The target was the minor tail protein, with this sequence: MADHVEFFDTLYQQWAMTTWAKDSYWMPEEDTSFPGSFNLIAVNPNTDERKPLAAFMDEADAEFVAGLHGAIPDLIRHLGEATDRADRLDEARDAAEGKYADVLLENAALREEIRSLEGELDK

The starting design was a 91-residue minibinder: SLREAIREAGARIERRAREFGLTDYGTPEGLQRIADRYAENPTDEDIDLILQVFTLAYHRAKDAGDVETMAAANLFYQEFLAEAAERRARR

Folding the sequences together gives this model.
């Protein structure tokens, strides 16, 4: 569990250090003079500033990297929520096990009391 | 076909490069010489031309498995692309 949290934090920090991560989206752009060659660019949608990141990519590669980059914050959020849910379920299980243990102890105490009372009646 | 379109684009770039005396872009050394020739005060048209030449050089080197020439073409492409972007921002 601690390793997963550290991993998620590390991944997010690495993503946050990428070009304009919080202020842009990355997108593929086909070279206008050479068919099938794609550039990867960062675009700030508020200012229309553009920054080249890579060139000479196959279409599928450029599309994947751009899409994955944009999905990282949501992916990390989903993973964190799944981890938190797992922790909550573990806590609920531990609480239920504790309650069950309490009932077992109470049951044993009641059985001992019954044996003691039955012994009094036979005298 | 995509293959035919690529050949036609390469031929166009090659013809344009010859018009400006650019014939040696198949080696890192040749690419360096082109970059040096256009290092000072290139026009917008010069930058457009050499970006196309570096693109062609990269893809031909890739087809030949020539990693060193690929790296040089990519390096120079990025340098002049940044110059083009800077010029656009100044306008």
């Amino acid at each position: 569990m601690a390793d997963h949290v550290e991993f998620f934090d590390t991944l997010y920090q690495q993503w946050a250090m990428t070009t304009w991560a919080k202020d842009s989206y990355w997108m593929p752009e086909e070279d206008t003079s050479f068919p099938g060659s794609f550039n990867l660019i960062a675009v700030n949608p508020n200012t229309d500033e553009r920054k080249p990141l890579a060139a000479f990519m196959d279409e599928a590669d450029a599309e994947f990297v751009a899409g994955l980059h944009g999905a990282i914050p949501d992916l990390i959020r989903h993973l964190g929520e799944a981890t938190d849910r797992a922790d909550r379920l573990d806590e609920a299980r531990d609480a239920a096990e504790g309650k069950y243990a309490d009932v077992l102890l109470e049951n044993a105490a009641l059985r001992e009391e019954i044996r003691s009372l039955e012994g009094e009646l036979d005298k | 076909s995509l293959r035919e379109a690529i050949r036609e684009a390469g031929a166009r770039i090659e013809r344009r490069a010859r018009e400006f005396g650019l014939t040696d872009y198949g080696t890192p050394e040749g690419l360096q010489r082109i970059a040096d020739r256009y290092a000072e005060n290139p026009t917008d048209e010069d930058i457009d031309l050499i970006l196309q030449v570096f693109t062609l050089a990269y893809h031909r080197a890739k087809d030949a498995g020539d990693v060193e020439t690929m790296a040089a073409a990519n390096l120079f492409y990025q340098e002049f692309l940044a110059e083009a972007a800077e010029r656009r921002a100044r306008r």

Every structure and binding outcome here came from prediction, and nothing was measured.

The first design carried L56F/Q78W, and it ranked level with the starting sequence. In the binder's third helix, L56 only grazed the target's F34, and phenylalanine did the same. In the fourth helix, Q78 had brushed the target's A54 and A55, while the larger tryptophan lay along the target strand at P52, L53 and A54. That extra packing brought the pair no net gain, so the start remained the parent sequence, the one on which further mutations were made.

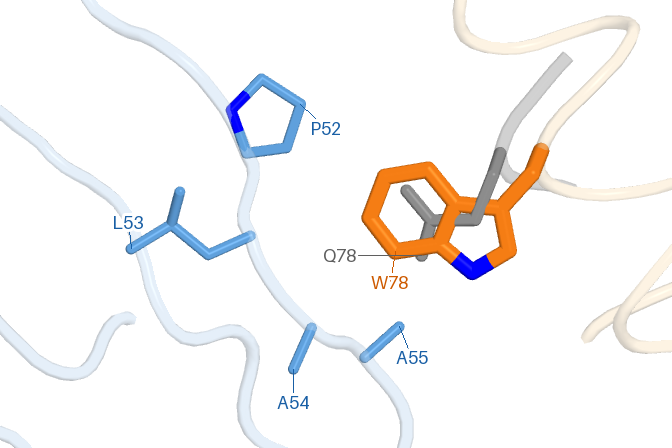
Q78W is shown beside target residues P52, L53, A54 and A55, with the old side chain in gray, the new one in orange and the target's residues in blue. Here and below, any dashes link polar atoms that lie close in one sampled model; a bond that most other predictions lack is treated as absent in the text.

L56S/Y77W ranked far lower than the parent sequence. Y77, in the binder's fourth helix, had rested against the target's A55 and F56, but this design could not be placed reliably on the target, so there were no new contacts to inspect. Tryptophan may have been too bulky, or serine may have removed hydrophobic support within the binder. The two effects could not be separated.

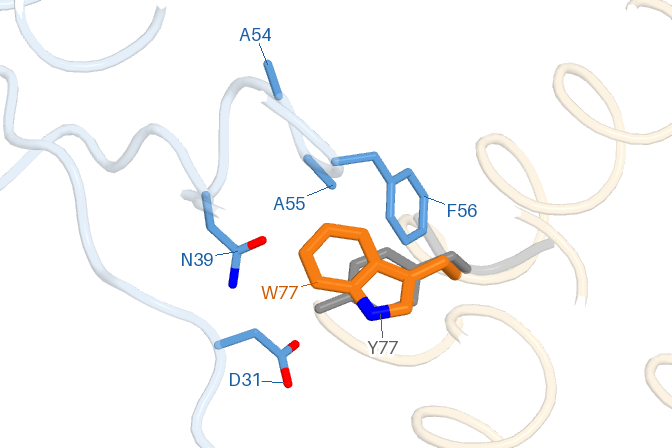
Y77W is shown with target residues D31, N39, A54, A55 and F56.

I6R, in the first helix, ranked higher. Isoleucine had packed against F34 in a target loop. Arginine kept that contact and added hydrogen bonds to the backbone of the target's P35 and G36. This probably suited the loop, since arginine offers a long aliphatic stem to a ring and a polar tip to exposed carbonyls. Elsewhere, the binder's Y77 gained a hydrogen bond to the target's N39, while the binder's K62 lost its salt bridge to the target's D58. I6R became part of the parent sequence.

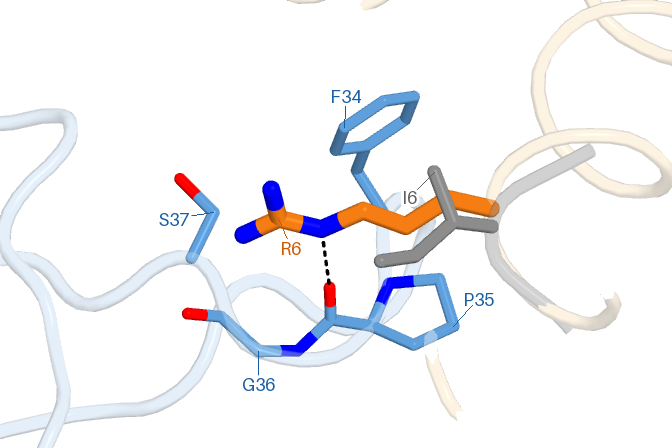
I6R is shown with target residues F34, P35, G36 and S37.

With Y58I, in the third helix, the design ranked much lower. The tyrosine had leaned on the target's F56, and with isoleucine the prediction found no dependable binding arrangement. A short, branched side chain presumably could not stand in for the reach and flat surface of an aromatic ring.

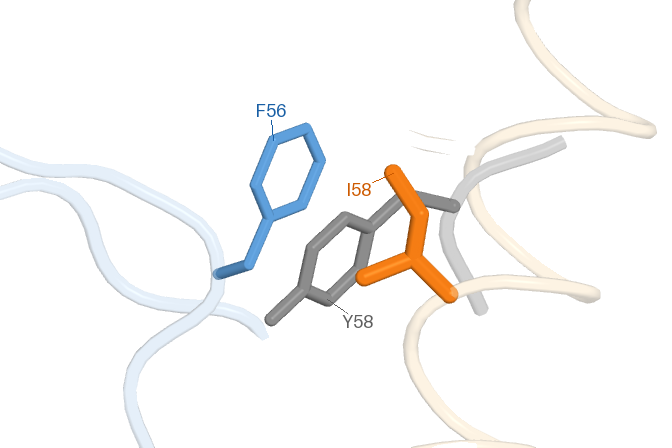
Y58I is shown beside the target's F56.

One position along, H59Y ranked higher. Histidine had touched the target's F34 and F56 and formed a hydrogen bond with its S37. Tyrosine preserved all of this and also packed against S37, so the larger ring seemed to fill the space between loop and strand more fully. New contacts appeared along the binder's fourth helix too, where Y77, Q78 and A85 met the target's N39, A54 and R50, respectively. H59Y joined I6R in the parent sequence.

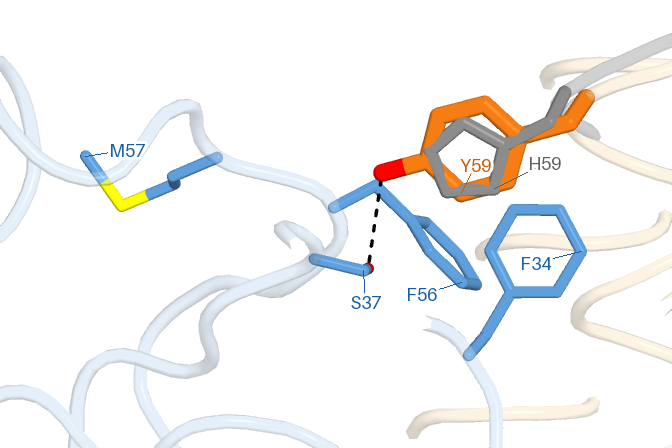
H59Y is shown among target residues F34, S37, F56 and M57.

The pair R12M/Y58E ranked far lower. In the parent sequence, R12 of the first helix had donated a hydrogen bond to the backbone of the target's S33, and Y58 had lain against the target's F56. The new design gave no trustworthy model of the complex. Methionine cannot donate that bond, and glutamate puts a charge where a ring had been. Given the Y58I result, losing the ring may have been enough, although R12M could have contributed.

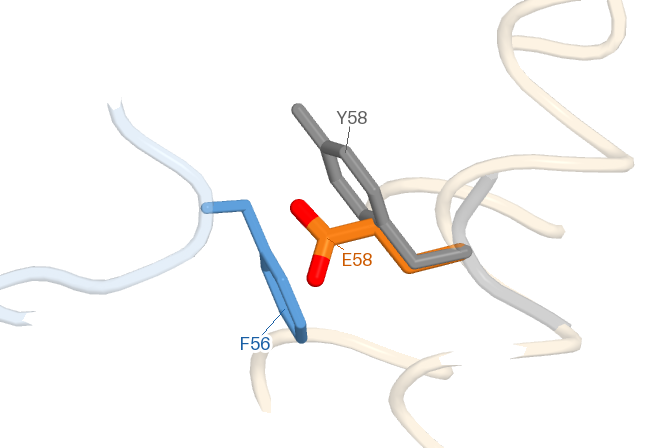
Y58E is shown near the target's F56, with the variant superimposed on the pose of the parent sequence.

F54L/T55M, two neighbors in the third helix, ranked much lower as well. The binder's F54 had made only glancing contact with the target's F56, and leucine made no consistent contact. The binder's T55 had sat against the target's F34 and F56 while hydrogen bonding to its D31. Methionine touched those same residues without the bond, and the binder's Y77 and A85 lost their packing on the target's N39 and R50. Perhaps the site needed a small polar residue, though F54L might also have disturbed the binder's own core.

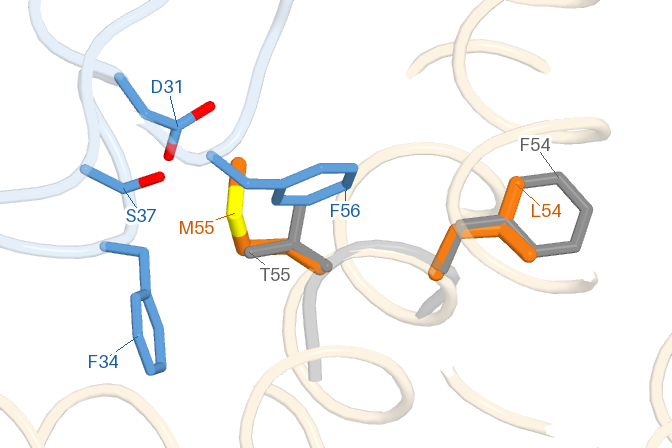
T55M and F54L are shown with target residues D31, F34, S37 and F56.

The design with T55M/Y77V ranked far below the parent sequence. Methionine again gave up the hydrogen bond to the target's D31. Valine at binder position 77 still reached the target's F56, but no longer its N39 or A55, and a new contact between the binder's I13 and the target's F34 did not make up the difference. Suspicion fell on T55M, common to this design and the previous one, but it was never tested alone.

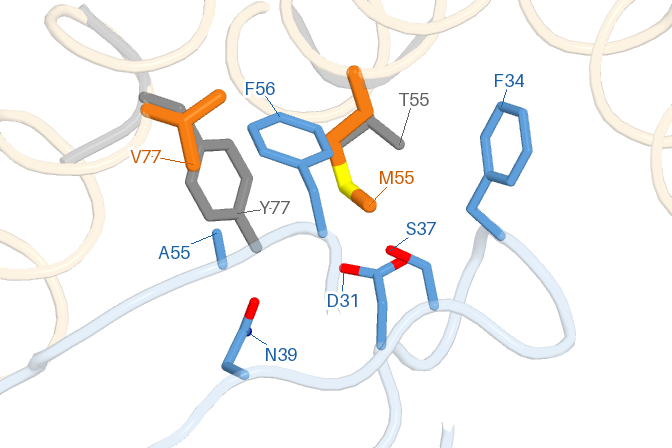
T55M and Y77V are shown with target residues D31, F34, S37, N39, A55 and F56.

Y59D ranked far lower. Where tyrosine had spanned the target's F34, S37 and F56, aspartate touched only F34 and made no hydrogen bond to S37. The losses spread through the binder: R6 lost its bond to the target's G36, T55 its bond to the target's D31, and Y77 its packing on the target's N39, although I13 picked up the target's F34. A short, charged side chain was probably a poor match for a space between two phenylalanines.

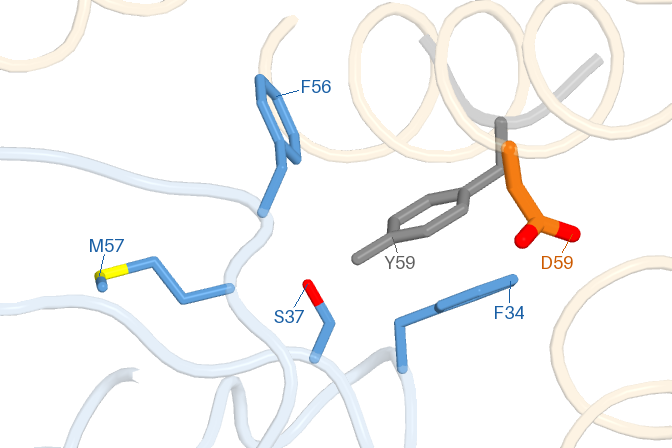
Y59D is shown among target residues F34, S37, F56 and M57.

In the fourth helix, N74I ranked lower. Asparagine and isoleucine both packed against the target's F56, and the contact that disappeared was a distant one, between the binder's A85 and the target's R50. The local contacts did not explain the drop.

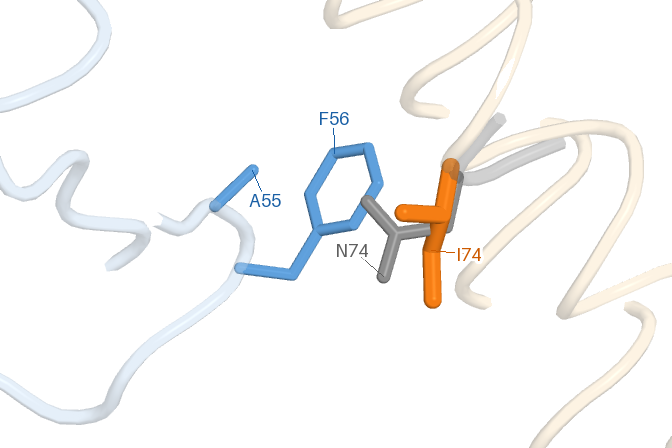
N74I is shown beside the target's A55 and F56.

Farther along that helix, Q78L/A85E ranked higher. Glutamine had contacted the target's A54, and leucine covered both A54 and A55, a plausible match of nonpolar surfaces. At binder position 85, alanine had simply touched the target's R50. Glutamate formed a salt bridge with it and also reached the target's P52, despite coming near the like charge of the target's E29. Either mutation or both could have supplied the gain, and both entered the parent sequence.

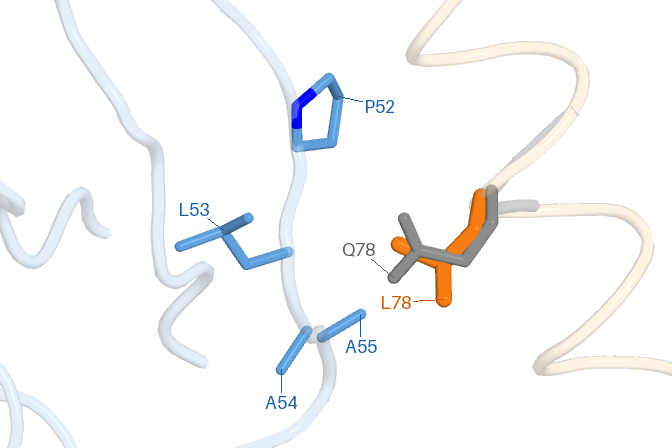
Q78L is shown along target residues P52, L53, A54 and A55.

Y77E left the ranking about where it was. Glutamate stayed against the target's F56 but gave up the tyrosine's hydrogen bond to N39 and its packing on N39 and A55, and it sat near the target's negatively charged D31. The binder's L78 and A82 also lost touch with the target's A55 and P52. The contacts did not account for this tolerance, but the tyrosine was evidently dispensable in this background. The parent sequence kept Y77.

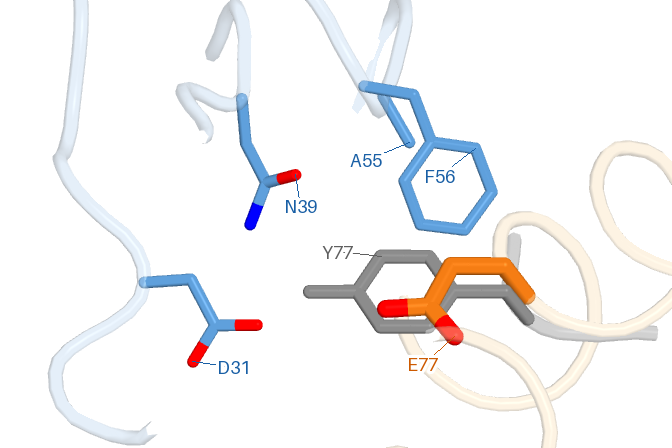
Y77E is shown with target residues D31, N39, A55 and F56.

Y59I/L78W ranked much lower. Isoleucine, like aspartate before it, held on to the target's F34 and let go of S37 and F56. The binder again lost the hydrogen bonds from R6 and T55 to the target's G36 and D31, and its N74 came away from the target's F56. Tryptophan traded leucine's contact with the target's A55 for P52 and L53, while keeping A54. Because tryptophan had been tolerated there in the first design, the missing ring at position 59 was the likelier cause.

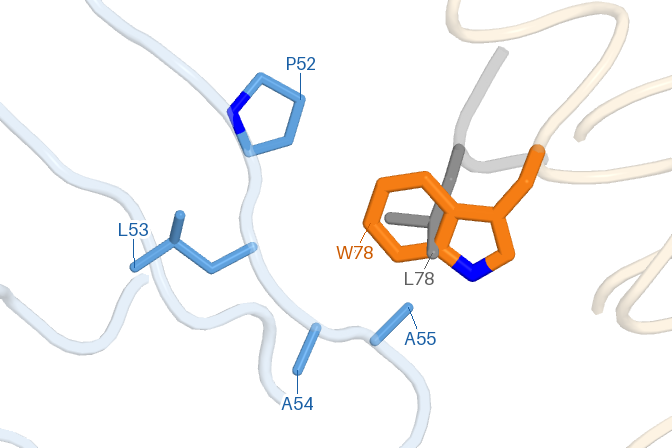
L78W is shown along target residues P52, L53, A54 and A55.

Y59F/R88K ranked on a par with the parent sequence. Phenylalanine still packed against the target's F34, S37 and F56, though it could not hydrogen bond to S37. Near the end of the fourth helix, lysine lost arginine's packing on the target's R50 and remained close to that positive charge. The binder's L81 gained contact with the target's N39, and its T55 lost the bond to the target's D31. This suggested that the ring at position 59 mattered more than its hydroxyl, and that the D31 bond was not essential. Neither mutation was kept.

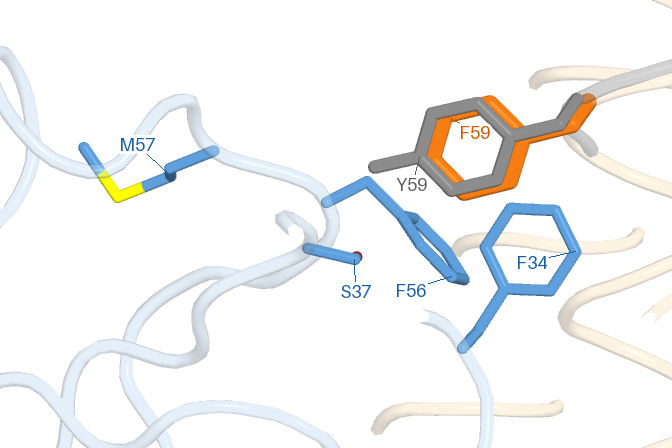
Y59F is shown among target residues F34, S37, F56 and M57.

L56F, this time alone, ranked about the same. Leucine had only skimmed the target's F34, and phenylalanine had no lasting contact with the target. The position seemed to contribute little directly to the interface, and leucine stayed.

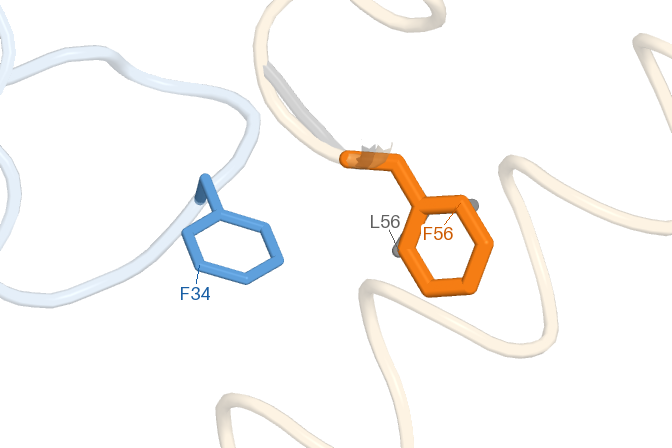
L56F is shown near the target's F34.

With N74E, the ranking hardly moved. Glutamate lay against the target's F56 just as asparagine had, so a longer side chain and a negative charge were both accommodated. The parent sequence was unchanged.

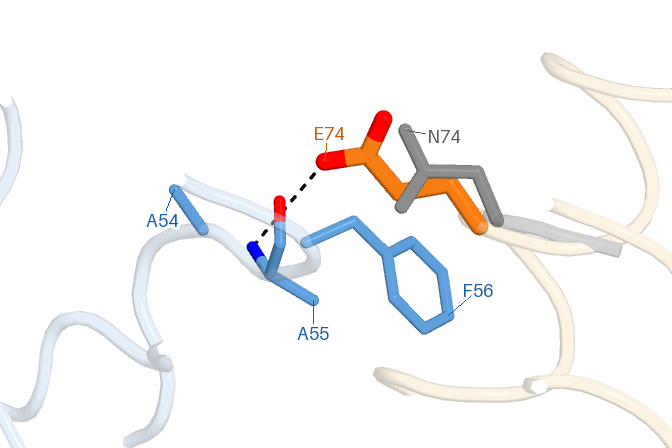
N74E is shown with target residues A54, A55 and F56.

N74D ranked roughly level too, and was not carried forward. Aspartate, close to asparagine in shape, kept the contact with the target's F56. Since asparagine, glutamate and aspartate fared alike and isoleucine ranked lower, this position may have preferred a polar side chain, or disfavored branching close to the backbone.

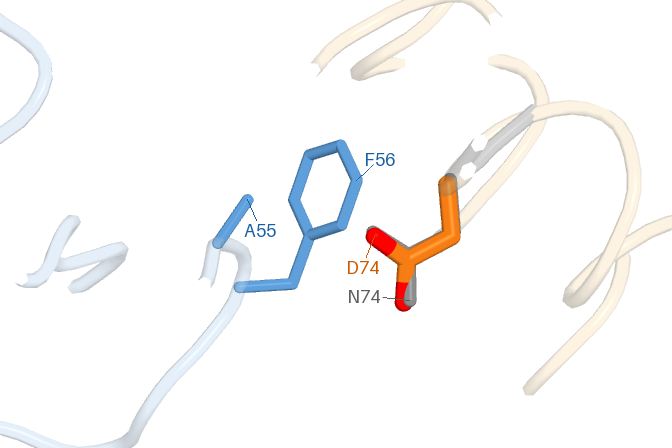
N74D is shown beside the target's A55 and F56.

L81S, in the fourth helix, ranked about even with the parent sequence. Serine still touched the target's P52, as leucine had. The binder's L78 and A82 lost their contacts with the target's A55 and P52, while its E85 no longer sat close to the target's E29. Reduced repulsion may have offset the reduced packing, and L81 was retained.

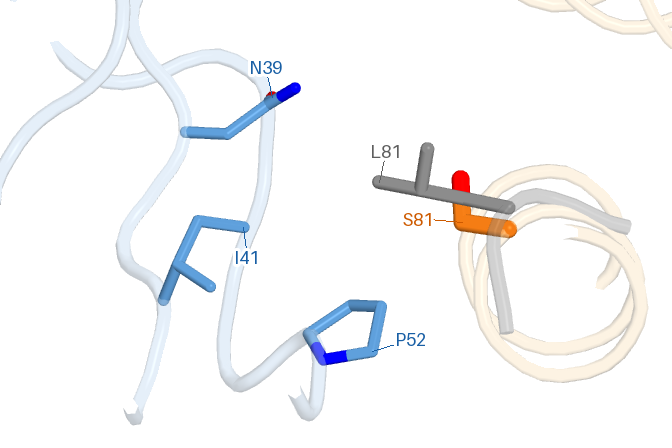
L81S is shown with target residues N39, I41 and P52.

The best design overall carried I6R/H59Y/Q78L/A85E. It ranked far higher than the start, and its interface was predicted with confidence. This was its sequence: SLREARREAGARIERRAREFGLTDYGTPEGLQRIADRYAENPTDEDIDLILQVFTLAYYRAKDAGDVETMAAANLFYLEFLAEAEERRARR

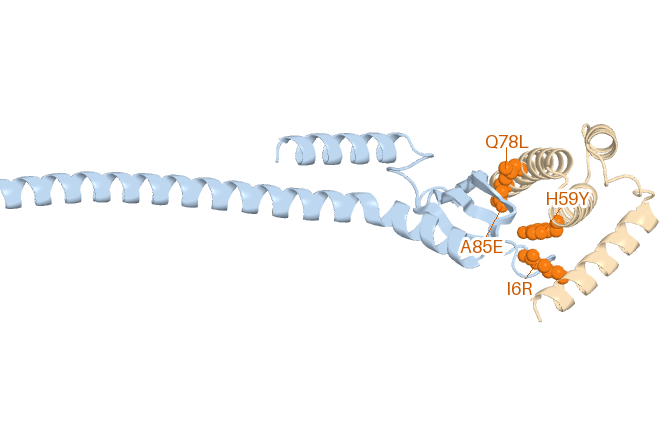
The whole final complex is shown with the target in pale blue, the binder in pale orange and the side chains of I6R, H59Y, Q78L and A85E as orange spheres.

So what did this target want from a binder? The predictions favored, above all, aromatic rings at binder positions 58 and 59, set against the target's F56 and, for position 59, its F34 and S37 as well. Tyrosine served at 58, and tyrosine or phenylalanine at 59. Beside them, the higher-ranking designs kept a small threonine at 55, perhaps more for its fit than for its hydrogen bond. The predictions also favored arginine at binder position 6, reaching the backbone of the target loop, and the pairing of leucine at 78, over the target's A54 and A55, with glutamate at 85, opposite the target's R50.

There was more freedom at binder position 74, which accepted acidic side chains, at 77, which accepted glutamate, and at 81, which accepted serine. The predictions argued against nonaromatic replacements at 58 or 59 and against isoleucine at 74. Methionine at 55 also looked worth avoiding, as did the combination L56S/Y77W, although that evidence came only from paired mutations.